# Nanobody substitutions against a phage tail protein

A methionine, its flexible, sulfur-bearing side chain projecting from a strand, lay where the CDR1 and CDR3 loops of a 125-residue nanobody both met their target, a phage tail protein from the Terrabacteria group. All structures and binding effects here were computed, and however believable, none was measured.

Target sequence: MQHAVITELETSLAFDAEIDNPPSVKENFTTVFIDGNEVKRPDAVQHNGLINIVPQNPSSKIKSFIQNWASSRKKIRIMLDNGSTMYLLEGCYIRKMATENFSITIYYNSFKEA

Starting nanobody: QVQLQESGGGLVQAGGSLRLSCAASGRPEFILNLGWFRKAPGKEREFVAAIPWYPGTTYYADSVKGRFAFSRDNAKNTVYLQMNSLKPEDTAVYYCVAVRRPIPSLADPNLWSYWGQGTQVTVSS

Here is the predicted structure of the unmutated complex.
């Protein structure tokens, strides 16, 4: 887990969190058979993914934001800043929420980094 | 890095209007907030207004509320400051400013990371 500041871009609401890993590009491979041998060939690059986010000491405002986001299933834009790299995540929605600590697993459709 | 270009300054009579523009470039999708500060001779840099880059609440200094209006043209990556009912005390160099991270105070000029070169506004009495 690494520290990040999460900002919801429509409202500028921000909170500190621990994340499991930052967004990354994923290379996929397809298995094909050539002369009876198994060979892996690269596929299209994947820009979507999942991130586990653990809010750190969330205020009641942050807790309400997470609950409303989870129940609405709204897709939002998020800025994620881990101190060294800033990520702009598009098409984000909650896949899973733990009610006791407001930990969330989110899907992002794509990202850019600066 | 973010680059900001102001335009629209000039000389105007008291009671008149001007419209300032600020065009953003250099990965403007990473801007969190844009704003305007002004610097008059012998005075500290003063917060004027801030708007989030994405839809949200616009903030104004009390001295300009009701007279100045901030707006955005997302297609042109440009924000505007419409200044109406101008007074001689509005005379200053106006700076477009931006941040990419949340800041604890919009009114603190030292917290804003990116600054334009400034445009002079002069209001004659």

Residues were numbered sequentially along each chain, not by an antibody scheme. The methionine was target Met86, in a mostly strand-built site that also included nonpolar Met79 and Leu88 and charged Asp81 and Lys112. Each candidate was made from, and compared with, the baseline, meaning the best design up to that point. All substitutions were in the nanobody.

## Candidate 1: Pro52Gly

Glycine replaced CDR2 Pro52, which only grazed target Ser12. The candidate was superior by the score and became the baseline. Gly52 made no lasting contact, but nearby nanobody Pro55 now packed against target Glu10. Removing the proline ring may have freed the backbone and let the loop settle closer.

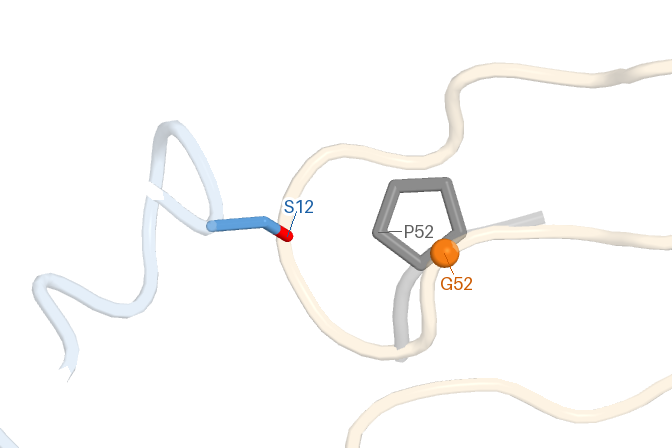
Pro52Gly beside target Ser12, with the old side chain in gray, the new in orange and target residues in blue. In every panel, a dashed line is a polar contact in that particular model; some don't hold up in repeat predictions, and the text doesn't count them.

## Candidate 2: Arg101His

CDR3 Arg101, which formed a salt bridge with target Asp81 and leaned on Met86, was changed to histidine. The score rated this inferior, and arginine stayed. His101 kept neither contact, probably because it is shorter and mostly uncharged at neutral pH, a poor partner for the carboxylate.

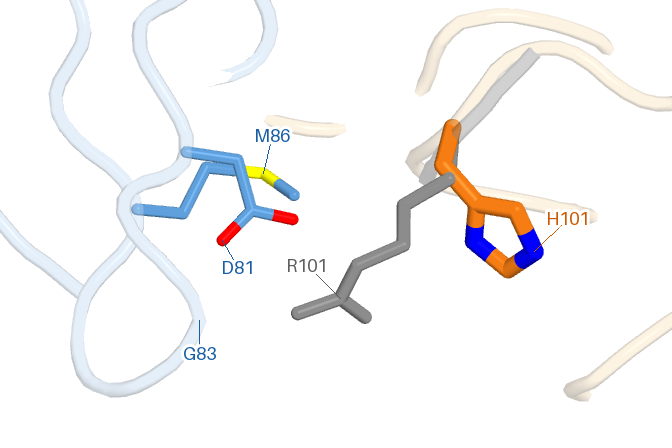
Arg101His with target Asp81, Gly83 and Met86.

## Candidate 3: Asn110Arg

Arginine took the place of CDR3 Asn110, which had no regular contact with the target. The result was about level with the baseline and was not kept. Arg110 found no partner either, so its charge apparently had little to act on.

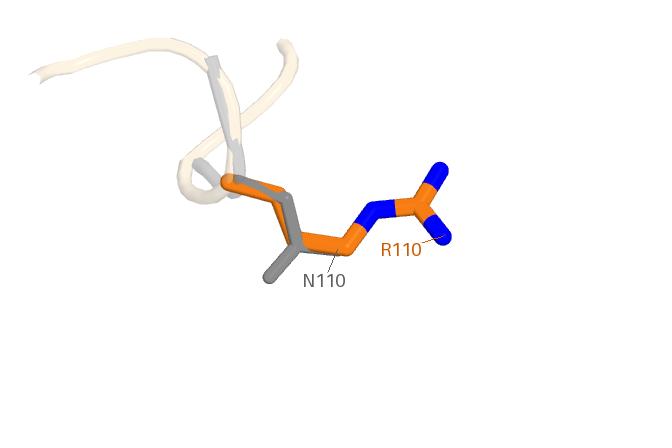
Asn110Arg, with no target residue near enough to draw.

## Candidate 4: Phe30Leu

Leucine was substituted for CDR1 Phe30, which nestled among target Met79, Met86, Tyr87, Leu88, Lys112, Glu113 and Ala114. Far inferior by the score, the candidate was dropped. It could not be placed reliably on the target. Leucine is also hydrophobic, so the pocket seemed to need the size and flat shape of the phenyl ring as well.

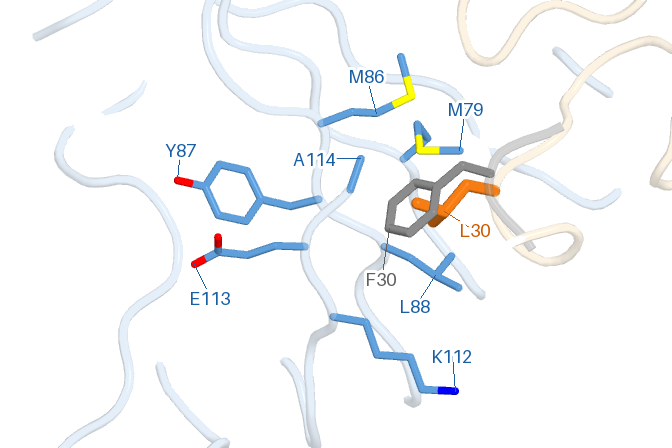
Phe30Leu among target Met79, Met86, Tyr87, Leu88 and Lys112 to Ala114.

## Candidate 5: Asn33Val and Trp112Tyr

CDR1 Asn33 became valine and CDR3 Trp112 became tyrosine; neither original residue touched the target consistently. The pair proved superior by the score and joined Gly52 in the baseline. The new side chains also made no sustained contact, but nanobody Pro102 gained packing against target Val5. A small shift of CDR3 could explain the gain, though neither substitution could be credited alone.

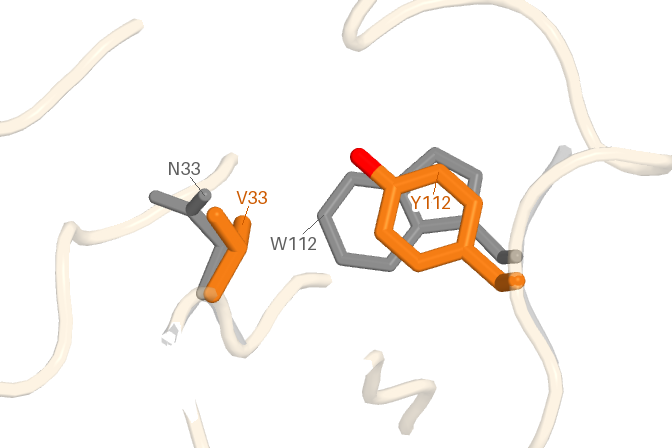
Asn33Val and Trp112Tyr, with no target residue close enough to show.

## Candidate 6: Glu29Pro and Phe30Leu

In CDR1, proline replaced Glu29, which rested on target Leu88, and leucine replaced Phe30 in the pocket by Met79 and Met86. The score put the pair far below the baseline, which stood. No dependable pose emerged. Phe30Leu had caused a large loss by itself, so the proline's effect remained unknown.

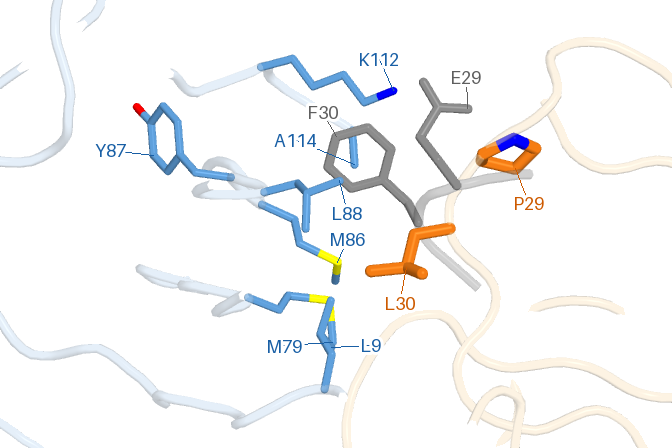
Glu29Pro and Phe30Leu near target Leu9, Met79, Met86, Leu88 and Lys112.

## Candidate 7: Val33Asn and Asn110Glu

Val33 reverted to asparagine and Asn110 became glutamate, at positions that lacked steady target contact. By the score the candidate was roughly equivalent, and the baseline was retained. Neither new residue engaged the target. This hinted that Trp112Tyr mattered more than Asn33Val in candidate 5, although Glu110 clouded the comparison.

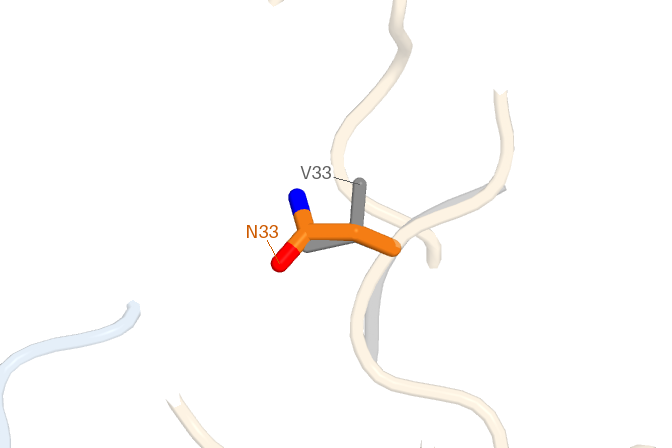
Val33Asn, with no target residue within drawing range.

## Candidate 8: Phe30Arg

The Phe30 ring, lodged against target Met79, Met86 and Leu88, gave way to arginine. This was far inferior by the score and was discarded. The binding position became uncertain. Arginine lacks the ring's shape, and burying its charge among nonpolar side chains would probably be costly.

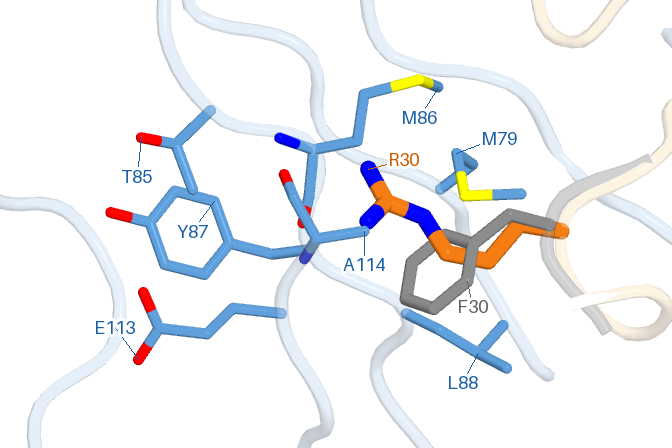
Phe30Arg laid onto the earlier design's pose, near target Met79, Thr85, Met86, Tyr87 and Leu88.

## Candidate 9: Phe30Trp and Tyr54Ile

Tryptophan replaced the pocket-filling Phe30, while isoleucine replaced CDR2 Tyr54, which lay against target Leu9 and Arg77. Together they were far inferior by the score, and neither was carried forward. The complex had no trustworthy pose. Tryptophan may have been too bulky, or isoleucine may have missed the surface that tyrosine covered; the two effects could not be separated.

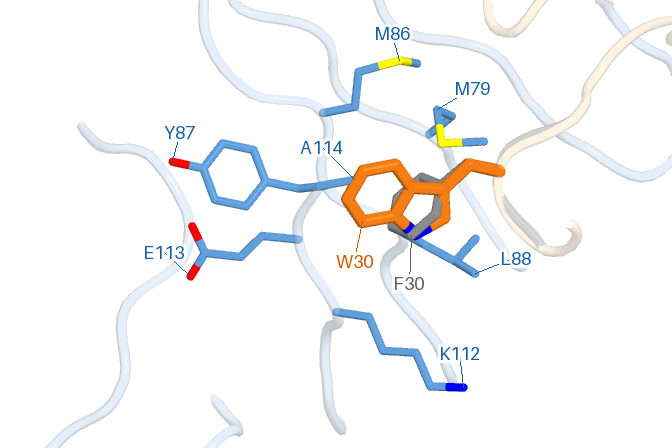
Phe30Trp overlaid on the earlier design's pose, with target Met79, Met86, Leu88 and Lys112.

## Candidate 10: Arg100Tyr

CDR3 Arg100, which packed against target Met86, was exchanged for tyrosine. The score judged the candidate far inferior, so arginine remained. No convincing placement was found. A long, flexible side chain may lie along the methionine where a rigid ring cannot, but this modest contact did not fully explain so large a loss.

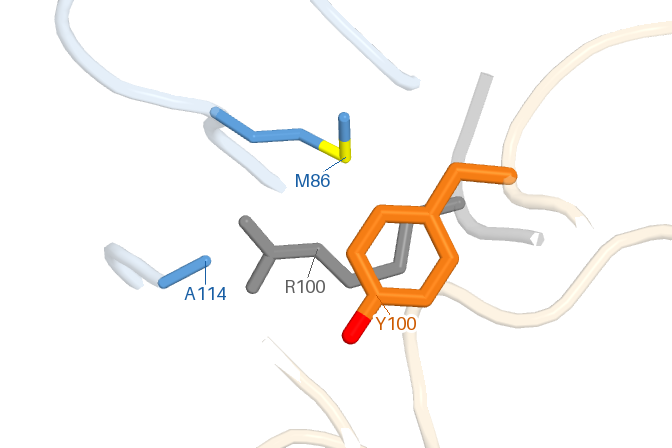
Arg100Tyr beside target Met86 and Ala114.

## Candidate 11: Asn110Arg

Asn110, still without a target partner, was changed to arginine, now in a baseline carrying Val33 and Tyr112. The score was essentially unchanged, and the substitution was left out. Arg110 again made no stable contact, suggesting that charge mattered little here.

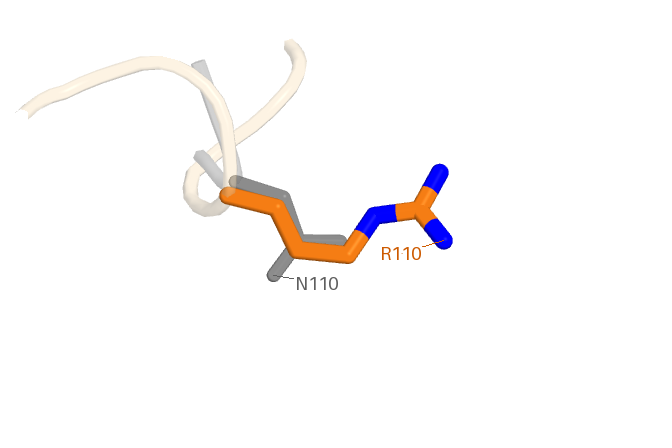
Asn110Arg, with no target residue close enough to appear.

## Candidate 12: Phe30Met and Arg100Lys

Methionine replaced Phe30 and lysine replaced Arg100, both of which touched target Met86, the former from within its pocket. The outcome was far inferior by the score, and the baseline held. The pose was unreliable. Although the substitutions preserved hydrophobicity and charge respectively, methionine probably could not fill the space as a ring did. Lysine's share was unresolved.

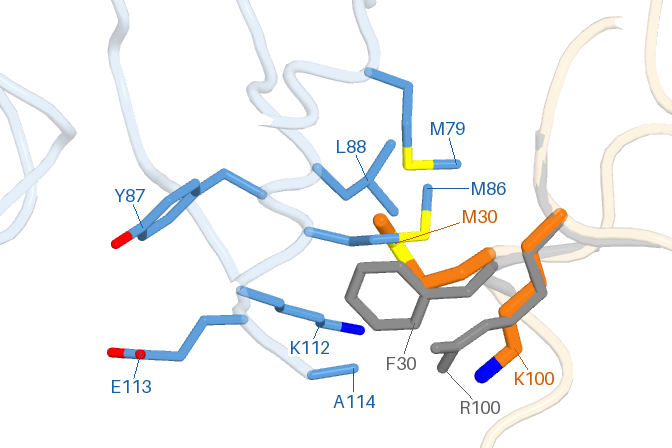
Phe30Met and Arg100Lys placed on the earlier design's pose, near target Met79, Met86, Leu88 and Ala114.

## Candidate 13: Phe30Arg and Arg100Lys

The same residues flanking target Met86 were changed, Phe30 to arginine and Arg100 to lysine. Far inferior by the score, this pair was set aside. Its position on the target was undetermined. Phe30Arg alone had been enough for such a loss, so little was learned about lysine.

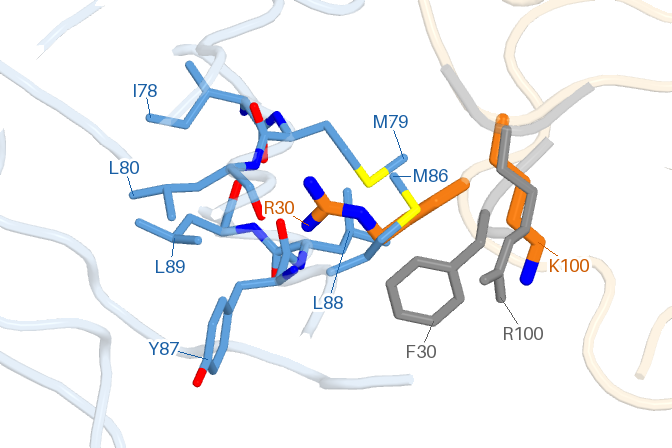
Phe30Arg and Arg100Lys laid onto the earlier design's pose, near target Ile78 to Leu80 and Met86 to Leu89.

## Candidate 14: Glu29Asp and Leu32Asn

In CDR1, aspartate replaced Glu29, which touched target Leu88, and asparagine replaced Leu32, which touched Thr7. The score ranked the candidate far inferior, and it was not adopted. No credible pose was obtained. Both substitutions removed nonpolar surface close to Phe30, and either or both may have loosened the loop's fit.

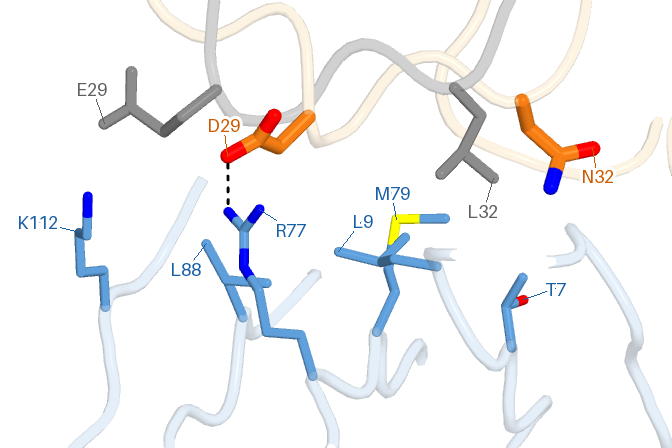
Glu29Asp and Leu32Asn with target Thr7, Leu9, Arg77, Met79, Leu88 and Lys112.

## Candidate 15: Pro55Val

Valine was put in place of CDR2 Pro55, which in this baseline just brushed target Leu9, Glu10 and Ser12. The candidate came out inferior by the score, and proline was kept. Val55 packed against target Glu10 and Thr11, but nanobody Pro102 lost its contact with Val5. The local gain may have tilted the nanobody at the expense of CDR3.

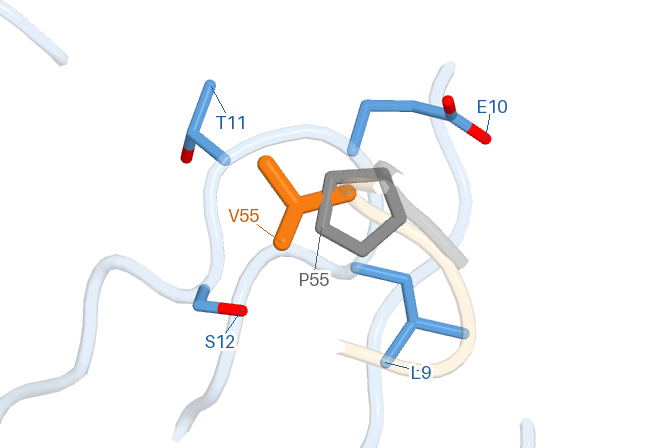
Pro55Val alongside target Leu9, Glu10, Thr11 and Ser12.

## Candidate 16: Arg27Tyr and Leu32Ile

Tyrosine replaced CDR1 Arg27, which hydrogen-bonded to the backbone of target Glu113, and isoleucine replaced Leu32 against Thr7. This combination was far inferior by the score and was rejected. It yielded no well-defined pose. Loss of the hydrogen bond, isoleucine's branching near the backbone, or both could have been responsible.

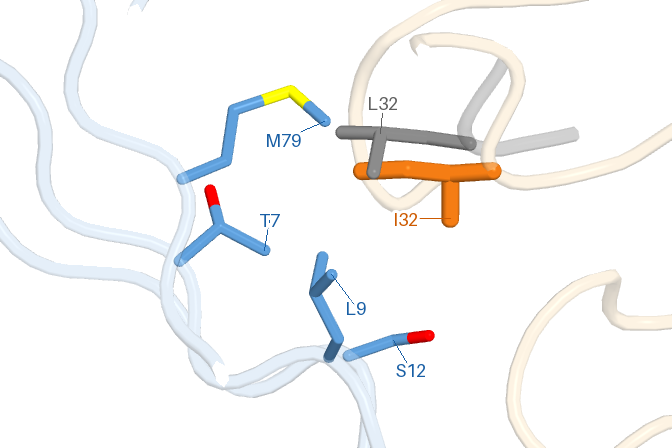
Leu32Ile with target Thr7, Leu9, Ser12 and Met79.

## The final design and the target's preferences

The best design was candidate 5, carrying Asn33Val, Pro52Gly and Trp112Tyr. It was far superior to the starting nanobody by the score, and its predicted interface was moderately confident.

Final nanobody: QVQLQESGGGLVQAGGSLRLSCAASGRPEFILVLGWFRKAPGKEREFVAAIGWYPGTTYYADSVKGRFAFSRDNAKNTVYLQMNSLKPEDTAVYYCVAVRRPIPSLADPNLYSYWGQGTQVTVSS

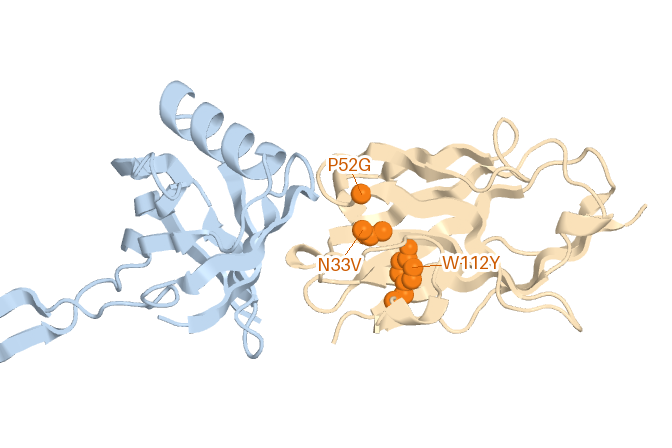
The whole final complex, with the target in pale blue, the nanobody in pale orange and side chains that differ from the start as orange spheres.

The predictions favored phenylalanine at nanobody position 30, in the pocket around target Met79, Met86 and Leu88. In CDR3 they favored arginine at 100 against target Met86 and a long, positive side chain at 101 for Asp81, with Pro102 resting on target Val5 and Ala14. Nanobody Arg27, Glu29, Leu32 and Tyr54 completed the interface, supplying a hydrogen bond to the target's Glu113 backbone and packing against Leu88, Thr7, and Leu9 with Arg77, respectively. These were changed only in pairs, so their individual requirements stayed uncertain.

The predicted gains came from residues with little or no direct contact, apparently through better seating of the loops, while position 110 tolerated either charge. The predictions favored keeping the contacting side chains and avoiding any replacement tried for Phe30, as well as tyrosine at 100, histidine at 101 and valine at 55.